The target was an HTH luxR-type domain-containing protein from Slackia equolifaciens, or possibly one domain of it: MPPNDNQQTRSEMDKTASPKDYVDVIGARSEILAEECGLSPREAEIVALIARGRTLKSISEELYISMNTVKTHVSHVYQKCDVHTREELIGLVENTKGV

The starting binder was a nanobody, numbered here sequentially along its chain: QVQLVESGGGSVQAGGSLRLSCAASGQTSGLILAGWFRQAPGKEREGVAALYAISGITYYADSVKGRFTVSLDNAKNTVYLQMNSLKPEDTALYYCAAIYLTRSGGGVPSLKDYWGQGTQVTVSA

Backbone model:
């Protein structure tokens, strides 16, 4: 006879804060991709913003760097991740497993 | 397997500062996110600060913004919480927690959570 266990429901345990509360799917996939591709911290930050739909202009404004600097980071990201377009990069993020 | 050990807690007067450390040991490659959590007596555990390991993107509870800073030293596998302008309301047991990417057989990645045992911070008026 299986026990009627349960009564620590998942929702009650989930009311206590945990690191998962800071992990959304896009953020986690972006970090995993950054680890897999060997991205620098700045490159990883830019990938996460691109995956959330930010334009390069808004990224340059938020990070206080020039558009040319953003484009250089994006070029390095493309090289390290072996992609050629924004859509391919976003596709890699969306297809990253473990989340 | 990762072990997290907090240190740096103690007693301090309001307005003071403390720096908490969370040292990771074991299989420490693959850190995705680390964070600090706190639980005061009679209250639920709440998030204080968190940091993505590679990008450096941070999150802070509203109650600590501008006063607390989370940081990571990769060479030491250690996450820090710098706590300035401490208030009696910051009194709590502080925990470090982290999410690591691991790979099972066949290379399938998965995320695993680890917690420290906590360090006490007491702020007197």
């Amino acid at each position: 006879m299986p026990p009627n266990d349960n009564q620590q429901t998942r929702s009650e345990m989930d009311k206590t804060a945990s690191p998962k509360d800071y992990v959304d799917v896009i953020g986690a996939r972006s970090e995993i991709l950054a680890e897999e591709c060997g991205l620098s911290p700045r490159e990883a930050e830019i990938v996460a913003l691109i995956a959330r739909g930010r334009t390069l202009k808004s990224i340059s404004e938020e990070l206080y760097i020039s558009m040319n600097t953003v484009k250089t980071h994006v070029s390095h990201v493309y090289q390290k991740c072996d992609v050629h377009t924004r859509e391919e990069l976003i596709g890699l993020v969306e297809n990253t497993k473990g989340v | 397997q990762v072990q997290l050990v907090e240190s740096g807690g103690g007693s301090v007067q309001a307005g003071g500062s403390l720096r908490l450390s969370c040292a990771a040991s074991g299989q420490t490659s693959g850190l995705i996110l680390a964070g600090w959590f706190r639980q005061a007596p009679g209250k639920e555990r709440e998030g204080v600060a968190a940091l993505y390991a590679i990008s450096g993107i941070t999150y802070y509870a509203d109650s600590v913004k501008g006063r607390f800073t989370v940081s990571l030293d990769n060479a030491k596998n250690t996450v820090y919480l710098q706590m300035n302008s401490l208030k009696p309301e910051d009194t709590a047991l502080y925990y470090c927690a982290a999410i690591y990417l691991t790979r099972s057989g066949g290379g399938v990645p998965s995320l695993k959570d680890y917690w420290g045992q906590g360090t006490q911070v007491t702020v007197s008026a």

The site was largely helical, spanning the target's Ala17 to Glu45 and taking in Arg52 and the C-terminal tail. The nanobody met it with all three CDRs and part of its framework. Every structure and outcome below was computed, and none was tested in the laboratory. Each step added mutations to the best design so far, called the template.

The first step combined Ser55Thr and Asp113Thr, presumably making the binder inferior to the template. In CDR2, Ser55 had hydrogen-bonded to the target's Glu31 and rested against Ala44 and Glu45, while Asp113 in CDR3 had only grazed the target's Pro19. Threonine's extra methyl may have crowded position 55, but the variant had no reliable pose, and neither mutation was tried alone.

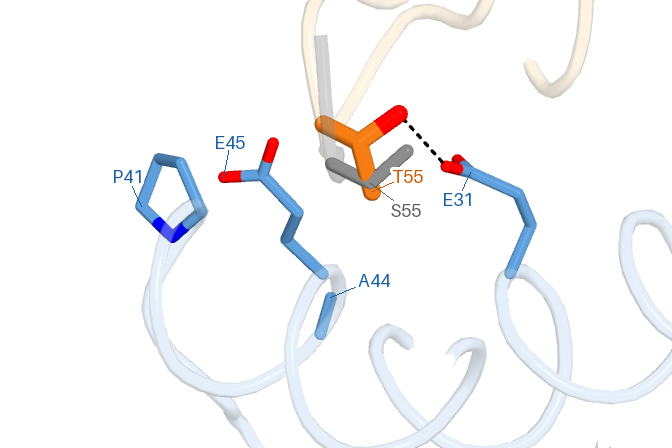
Ser55Thr, with the old side chain in gray, the new one in orange, and target residues Glu31, Pro41, Ala44 and Glu45 in blue. Throughout, dashed lines are the polar contacts of just the one model drawn; the description keeps to bonds found in a majority of the models.

By the model's reckoning, the Tyr52His variant was a far weaker binder than the template. This CDR2 tyrosine had lain against the target's Gly27 and Glu31 and hydrogen-bonded to the backbone of Tyr22. No dependable pose emerged for histidine, whose smaller, more polar ring probably covered that helix surface poorly.

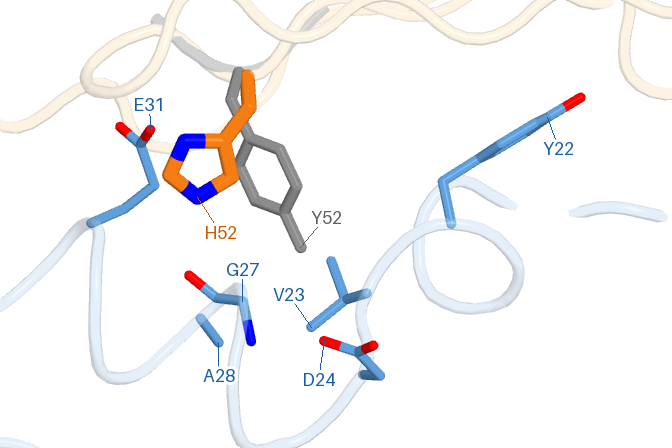
Tyr52His, with the variant laid onto the earlier pose, near target Tyr22, Gly27 and Glu31.

Versus the template, Ile54Phe with Ile57Thr was predicted to bind worse. These CDR2 isoleucines had leaned on the target, Ile54 on Ala34 and Glu35, and Ile57 on Glu45. The variant could not be placed with confidence, so either the bulkier ring or the smaller, polar threonine might have been responsible.

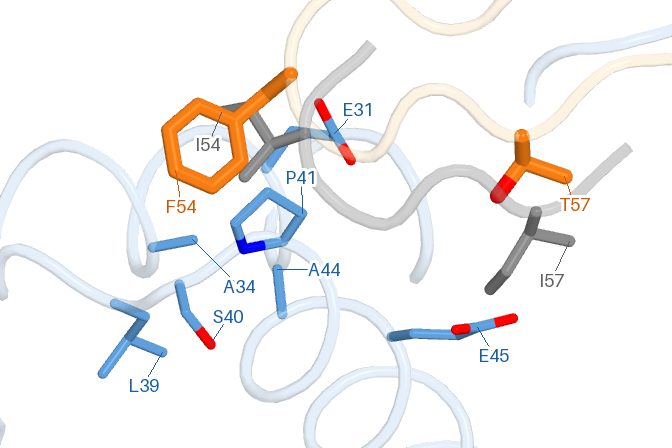
Ile54Phe and Ile57Thr, with target Glu31, Ala34, Ala44 and Glu45.

Ile54Leu with Ser110Tyr left the nanobody about as good a binder in the prediction. Leu54 kept the backbone hydrogen bond to the target's Glu31 and the contact with Ala34, trading Glu35 for Pro41 and Ala44. In CDR3, Tyr110 merely brushed the target's Gly98, as serine had. A similar aliphatic side chain seemed acceptable at 54, but the starting design remained the template.

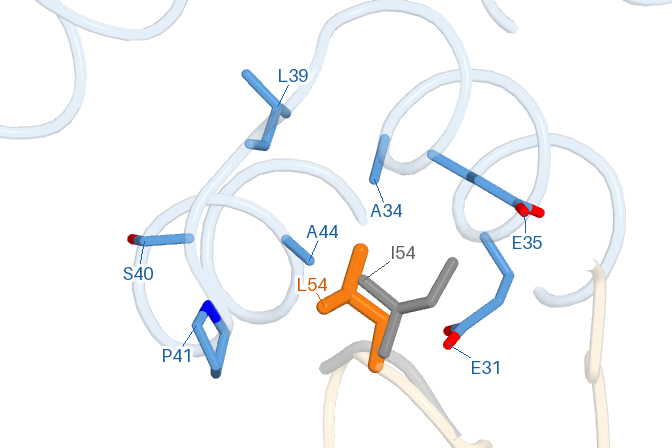
Ile54Leu, with target Glu31, Ala34, Glu35, Pro41 and Ala44.

With Ile32Gln, predicted binding came out far weaker than for the template. The binder's Ile32, in CDR1, had packed against the target's Glu31 and the target's own Ile32. The variant had no trustworthy pose, plausibly because a polar amide was a poor substitute at a hydrophobic contact.

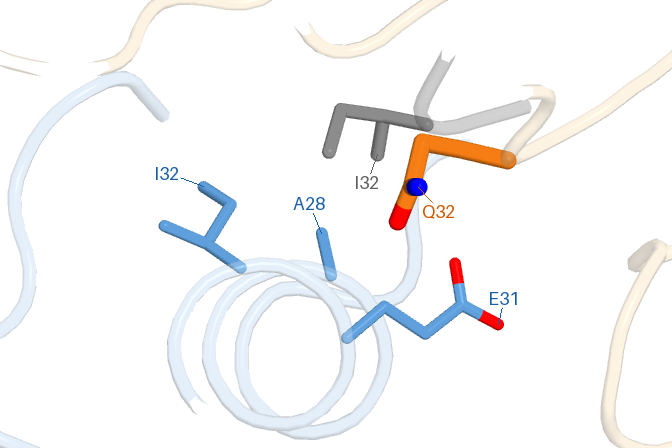
Ile32Gln, with target Ala28, Glu31 and Ile32.

In terms of binding the target, Ile99Tyr presumably made the binder superior, and this variant became the template. The CDR3 isoleucine had touched the target's Pro19 and Lys20, whereas tyrosine lay on Ser18. Elsewhere, the binder's Ile32 reached the target's Glu35, and Tyr52 packed on Ala28 and hydrogen-bonded to its backbone. Some contacts with the target's Tyr22 and Ala17 were lost, so the gain may have come from a resettling of the wider interface.

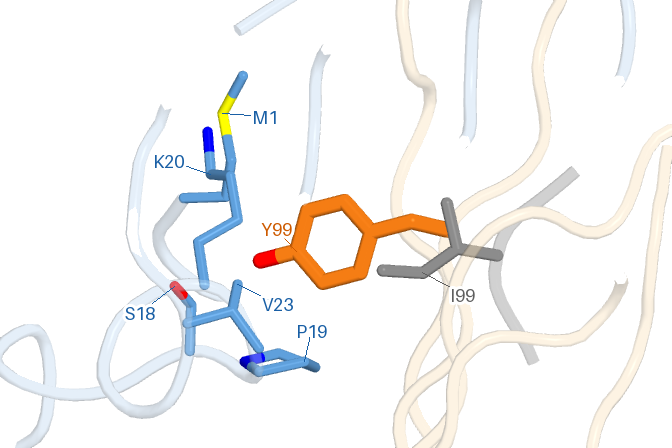
Ile99Tyr, with target Ser18, Pro19 and Lys20.

The model rated Ile57Leu with Asp113Asn about as good a binder as the template, which was retained. Leu57 rested on the target's Glu45, where isoleucine in this template only skimmed Ala48. Asn113 lost the aspartate's contact with the target's Met1. The pose shifted, and gains by the binder's Leu33 and Phe37 apparently offset weaker coverage of the target's Ile32.

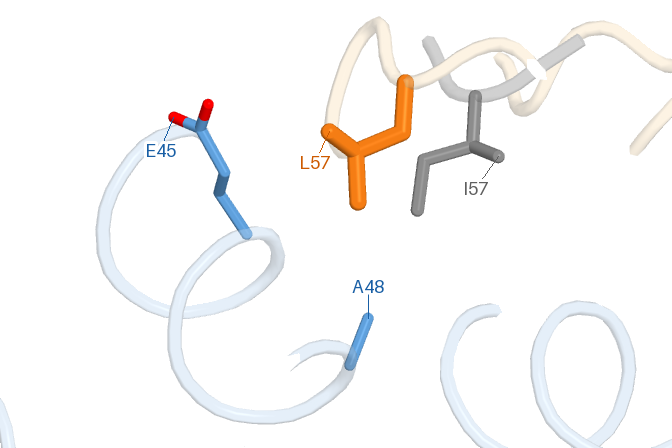
Ile57Leu, with target Glu45 and Ala48.

Against the template, Ile54Asp was predicted to bind far worse. Isoleucine had fitted against the target's Glu31, Ala34 and Glu35, and the variant yielded no credible pose. Glutamates offer nonpolar stems to pack against, but aspartate would have given up that packing and brought a negative charge close to theirs.

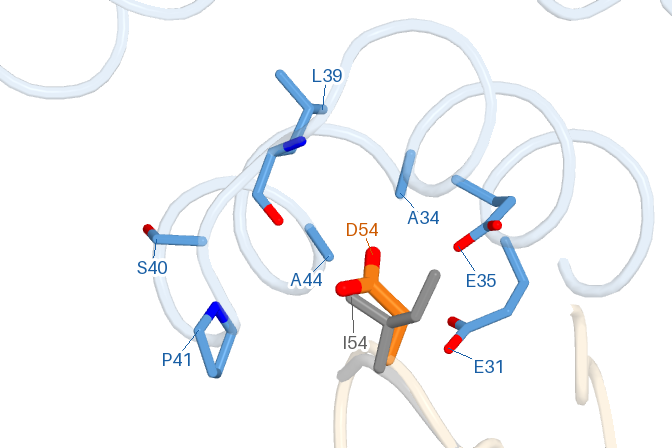
Ile54Asp, with the variant laid onto the earlier pose, near target Glu31, Ala34 and Glu35.

Leu111Lys left the nanobody a weaker binder in the model. This CDR3 leucine had touched the target's Ile32, but lysine lay against Gly98 instead, and the pose moved. New contacts, including a hydrogen bond from the binder's Asp113 to the target's Ser18, apparently did not make up for the lost hydrophobic pairing.

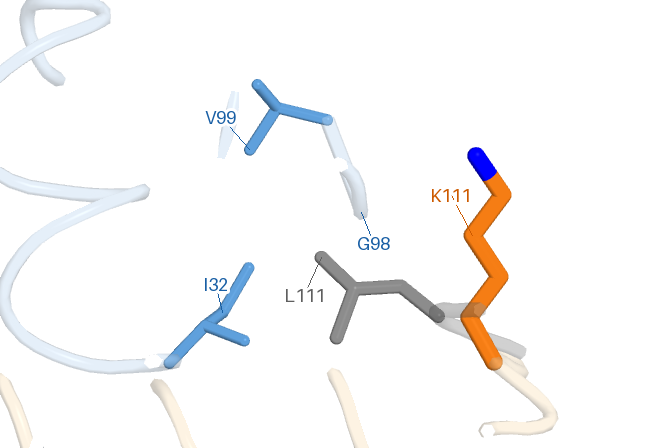
Leu111Lys, with target Ile32, Gly98 and Val99.

With Tyr52Trp, computed binding came out weaker than for the template. Tryptophan covered the same target residues, Val23, Gly27, Ala28 and Glu31, without the hydrogen bond to Ala28. The pose shifted, and the binder's Ala53 lost its backbone hydrogen bond to the target's Glu31. The larger ring probably pushed CDR2 out of place.

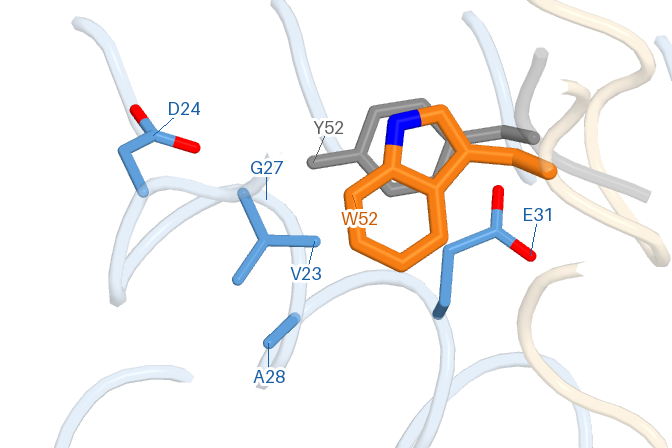
Tyr52Trp, with target Val23, Gly27, Ala28 and Glu31.

Together, Leu33Gly and Leu101Ser presumably made the binder far inferior to the template. Leu33 in CDR1 had sat on the target's Pro19, and Leu101 in CDR3 on the target's Ile32. Glycine held no steady contact, serine scarcely reached its partner, and CDR2 lost hydrogen bonds as the pose changed. Removing so much nonpolar surface was the likely cause, though the blame could not be divided.

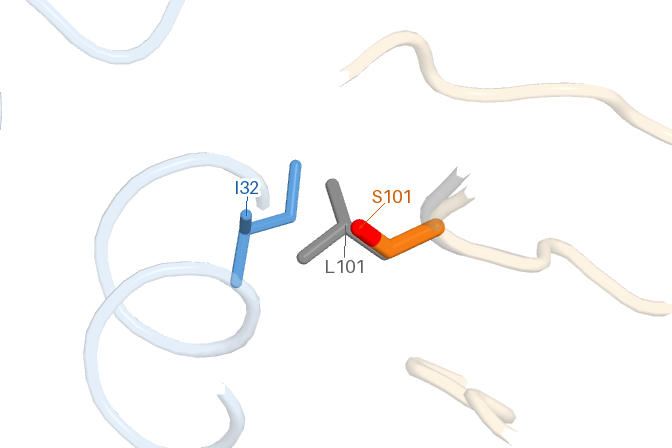
Leu101Ser, with the old binder laid onto the new pose, beside target Ile32.

By the model's reckoning, the Leu111Ile variant was a weaker binder than the template. Like lysine, isoleucine left the target's Ile32 for Gly98, although the binder's Tyr99 gained a hydrogen bond to that glycine's backbone. Hydrophobicity alone was therefore not enough, and leucine's shape, branching farther from the backbone, seemed to matter.

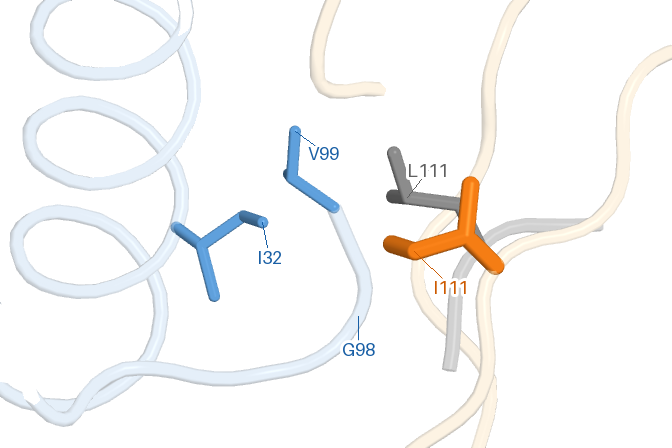
Leu111Ile, with target Ile32, Gly98 and Val99.

Versus the template, Tyr52Phe was predicted to bind better, and it was carried forward. Phenylalanine kept the packing on the target's Val23, Gly27, Ala28 and Glu31 while giving up the hydrogen bond to Ala28. The contacts alone did not explain the gain. Given the histidine and tryptophan results, this spot seemed to suit a nonpolar ring of moderate size.

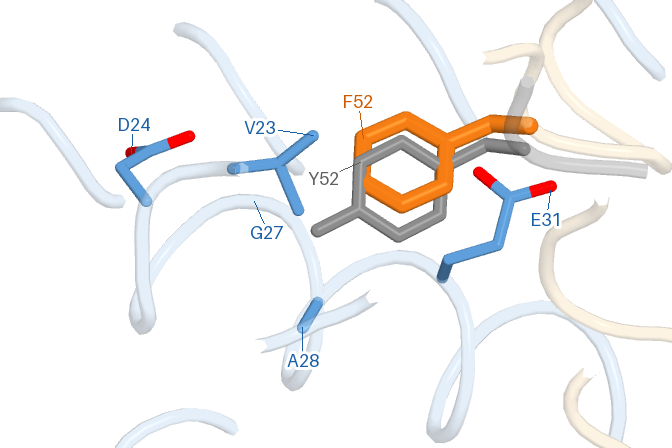
Tyr52Phe, with target Val23, Gly27, Ala28 and Glu31.

Ile57Glu with Tyr99Ile left the nanobody a stronger binder in the prediction, and both entered the template. Position 57 exchanged packing on the target's Glu45 for a salt bridge to Arg52, despite the like charge of Asp24 nearby. The restored Ile99 touched the target's Pro19 and Lys20, where tyrosine in this template had reached only Lys20. The binder's Leu101 and Asp113 also gained contacts, with the target's Glu36 and Ser18 respectively. The salt bridge was a plausible contributor, but neither mutation was isolated in this background.

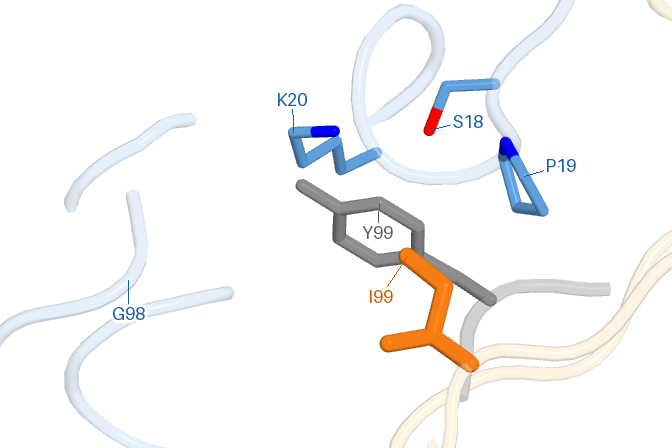
Tyr99Ile, with target Ser18, Pro19 and Lys20.

With the reversion Phe52Tyr, predicted binding came out far weaker than for the template. Tyrosine kept the ring's packing and added hydrogen bonds to the backbone of the target's Asp24 and Ala28. However, the binder's Tyr59 lost its hydrogen bonds to the target's Asp24 and Arg52, and Leu101 lost touch with Glu36. Accommodating the hydroxyl may have cost more than its new bonds repaid.

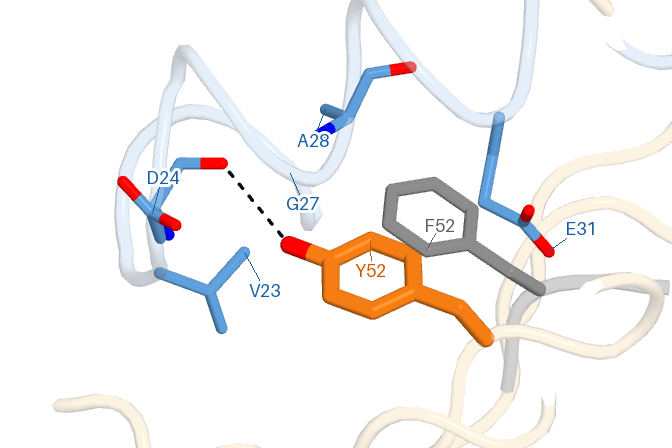
Phe52Tyr, with target Val23, Asp24, Gly27, Ala28 and Glu31.

Leu101Asn presumably put the binder on par with the template and was not adopted. Leucine had packed on the target's Ile32, Glu35 and Glu36, whereas asparagine left Ile32 and hydrogen-bonded to both glutamates. Polar contacts could apparently replace nonpolar ones here, which hinted that the earlier loss with serine reflected its shorter reach or the accompanying Leu33Gly.

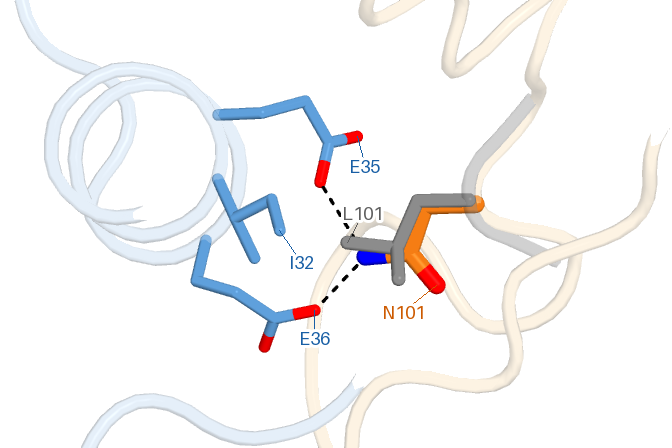
Leu101Asn, with target Ile32, Glu35 and Glu36.

The best design overall differed from the start only by Tyr52Phe and Ile57Glu, and was predicted to bind far better, through a confidently modelled interface: QVQLVESGGGSVQAGGSLRLSCAASGQTSGLILAGWFRQAPGKEREGVAALFAISGETYYADSVKGRFTVSLDNAKNTVYLQMNSLKPEDTALYYCAAIYLTRSGGGVPSLKDYWGQGTQVTVSA

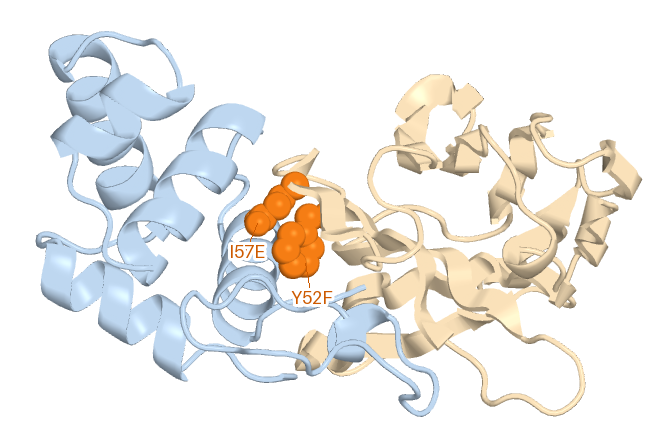
The whole final complex, with the target in pale blue, the binder in pale orange, and side chains that differ from the start as orange spheres.

The predictions favored a binder built around the target's Glu31 helix, with CDR2 residues 53 to 55 hydrogen-bonding to that glutamate. They preferred phenylalanine at binder position 52 and an aliphatic side chain at 54, and the best design kept serine at 55. The binder's Ile32 and Leu111 covered the target's Ile32, while Leu33, Phe37 and Ile99 gathered around the target's Pro19. Tyrosine had also served at 99 in an earlier template.

Charged and polar groups fitted where they had partners: the binder's Glu57 and Tyr59 at the target's Arg52, and its Arg103 at the target's Glu36. Binder position 101 accepted either leucine or asparagine. The predictions argued against histidine, tryptophan or tyrosine at 52, aspartate at 54, glutamine at 32, lysine or isoleucine at 111, and trimming the leucines at 33 and 101 together.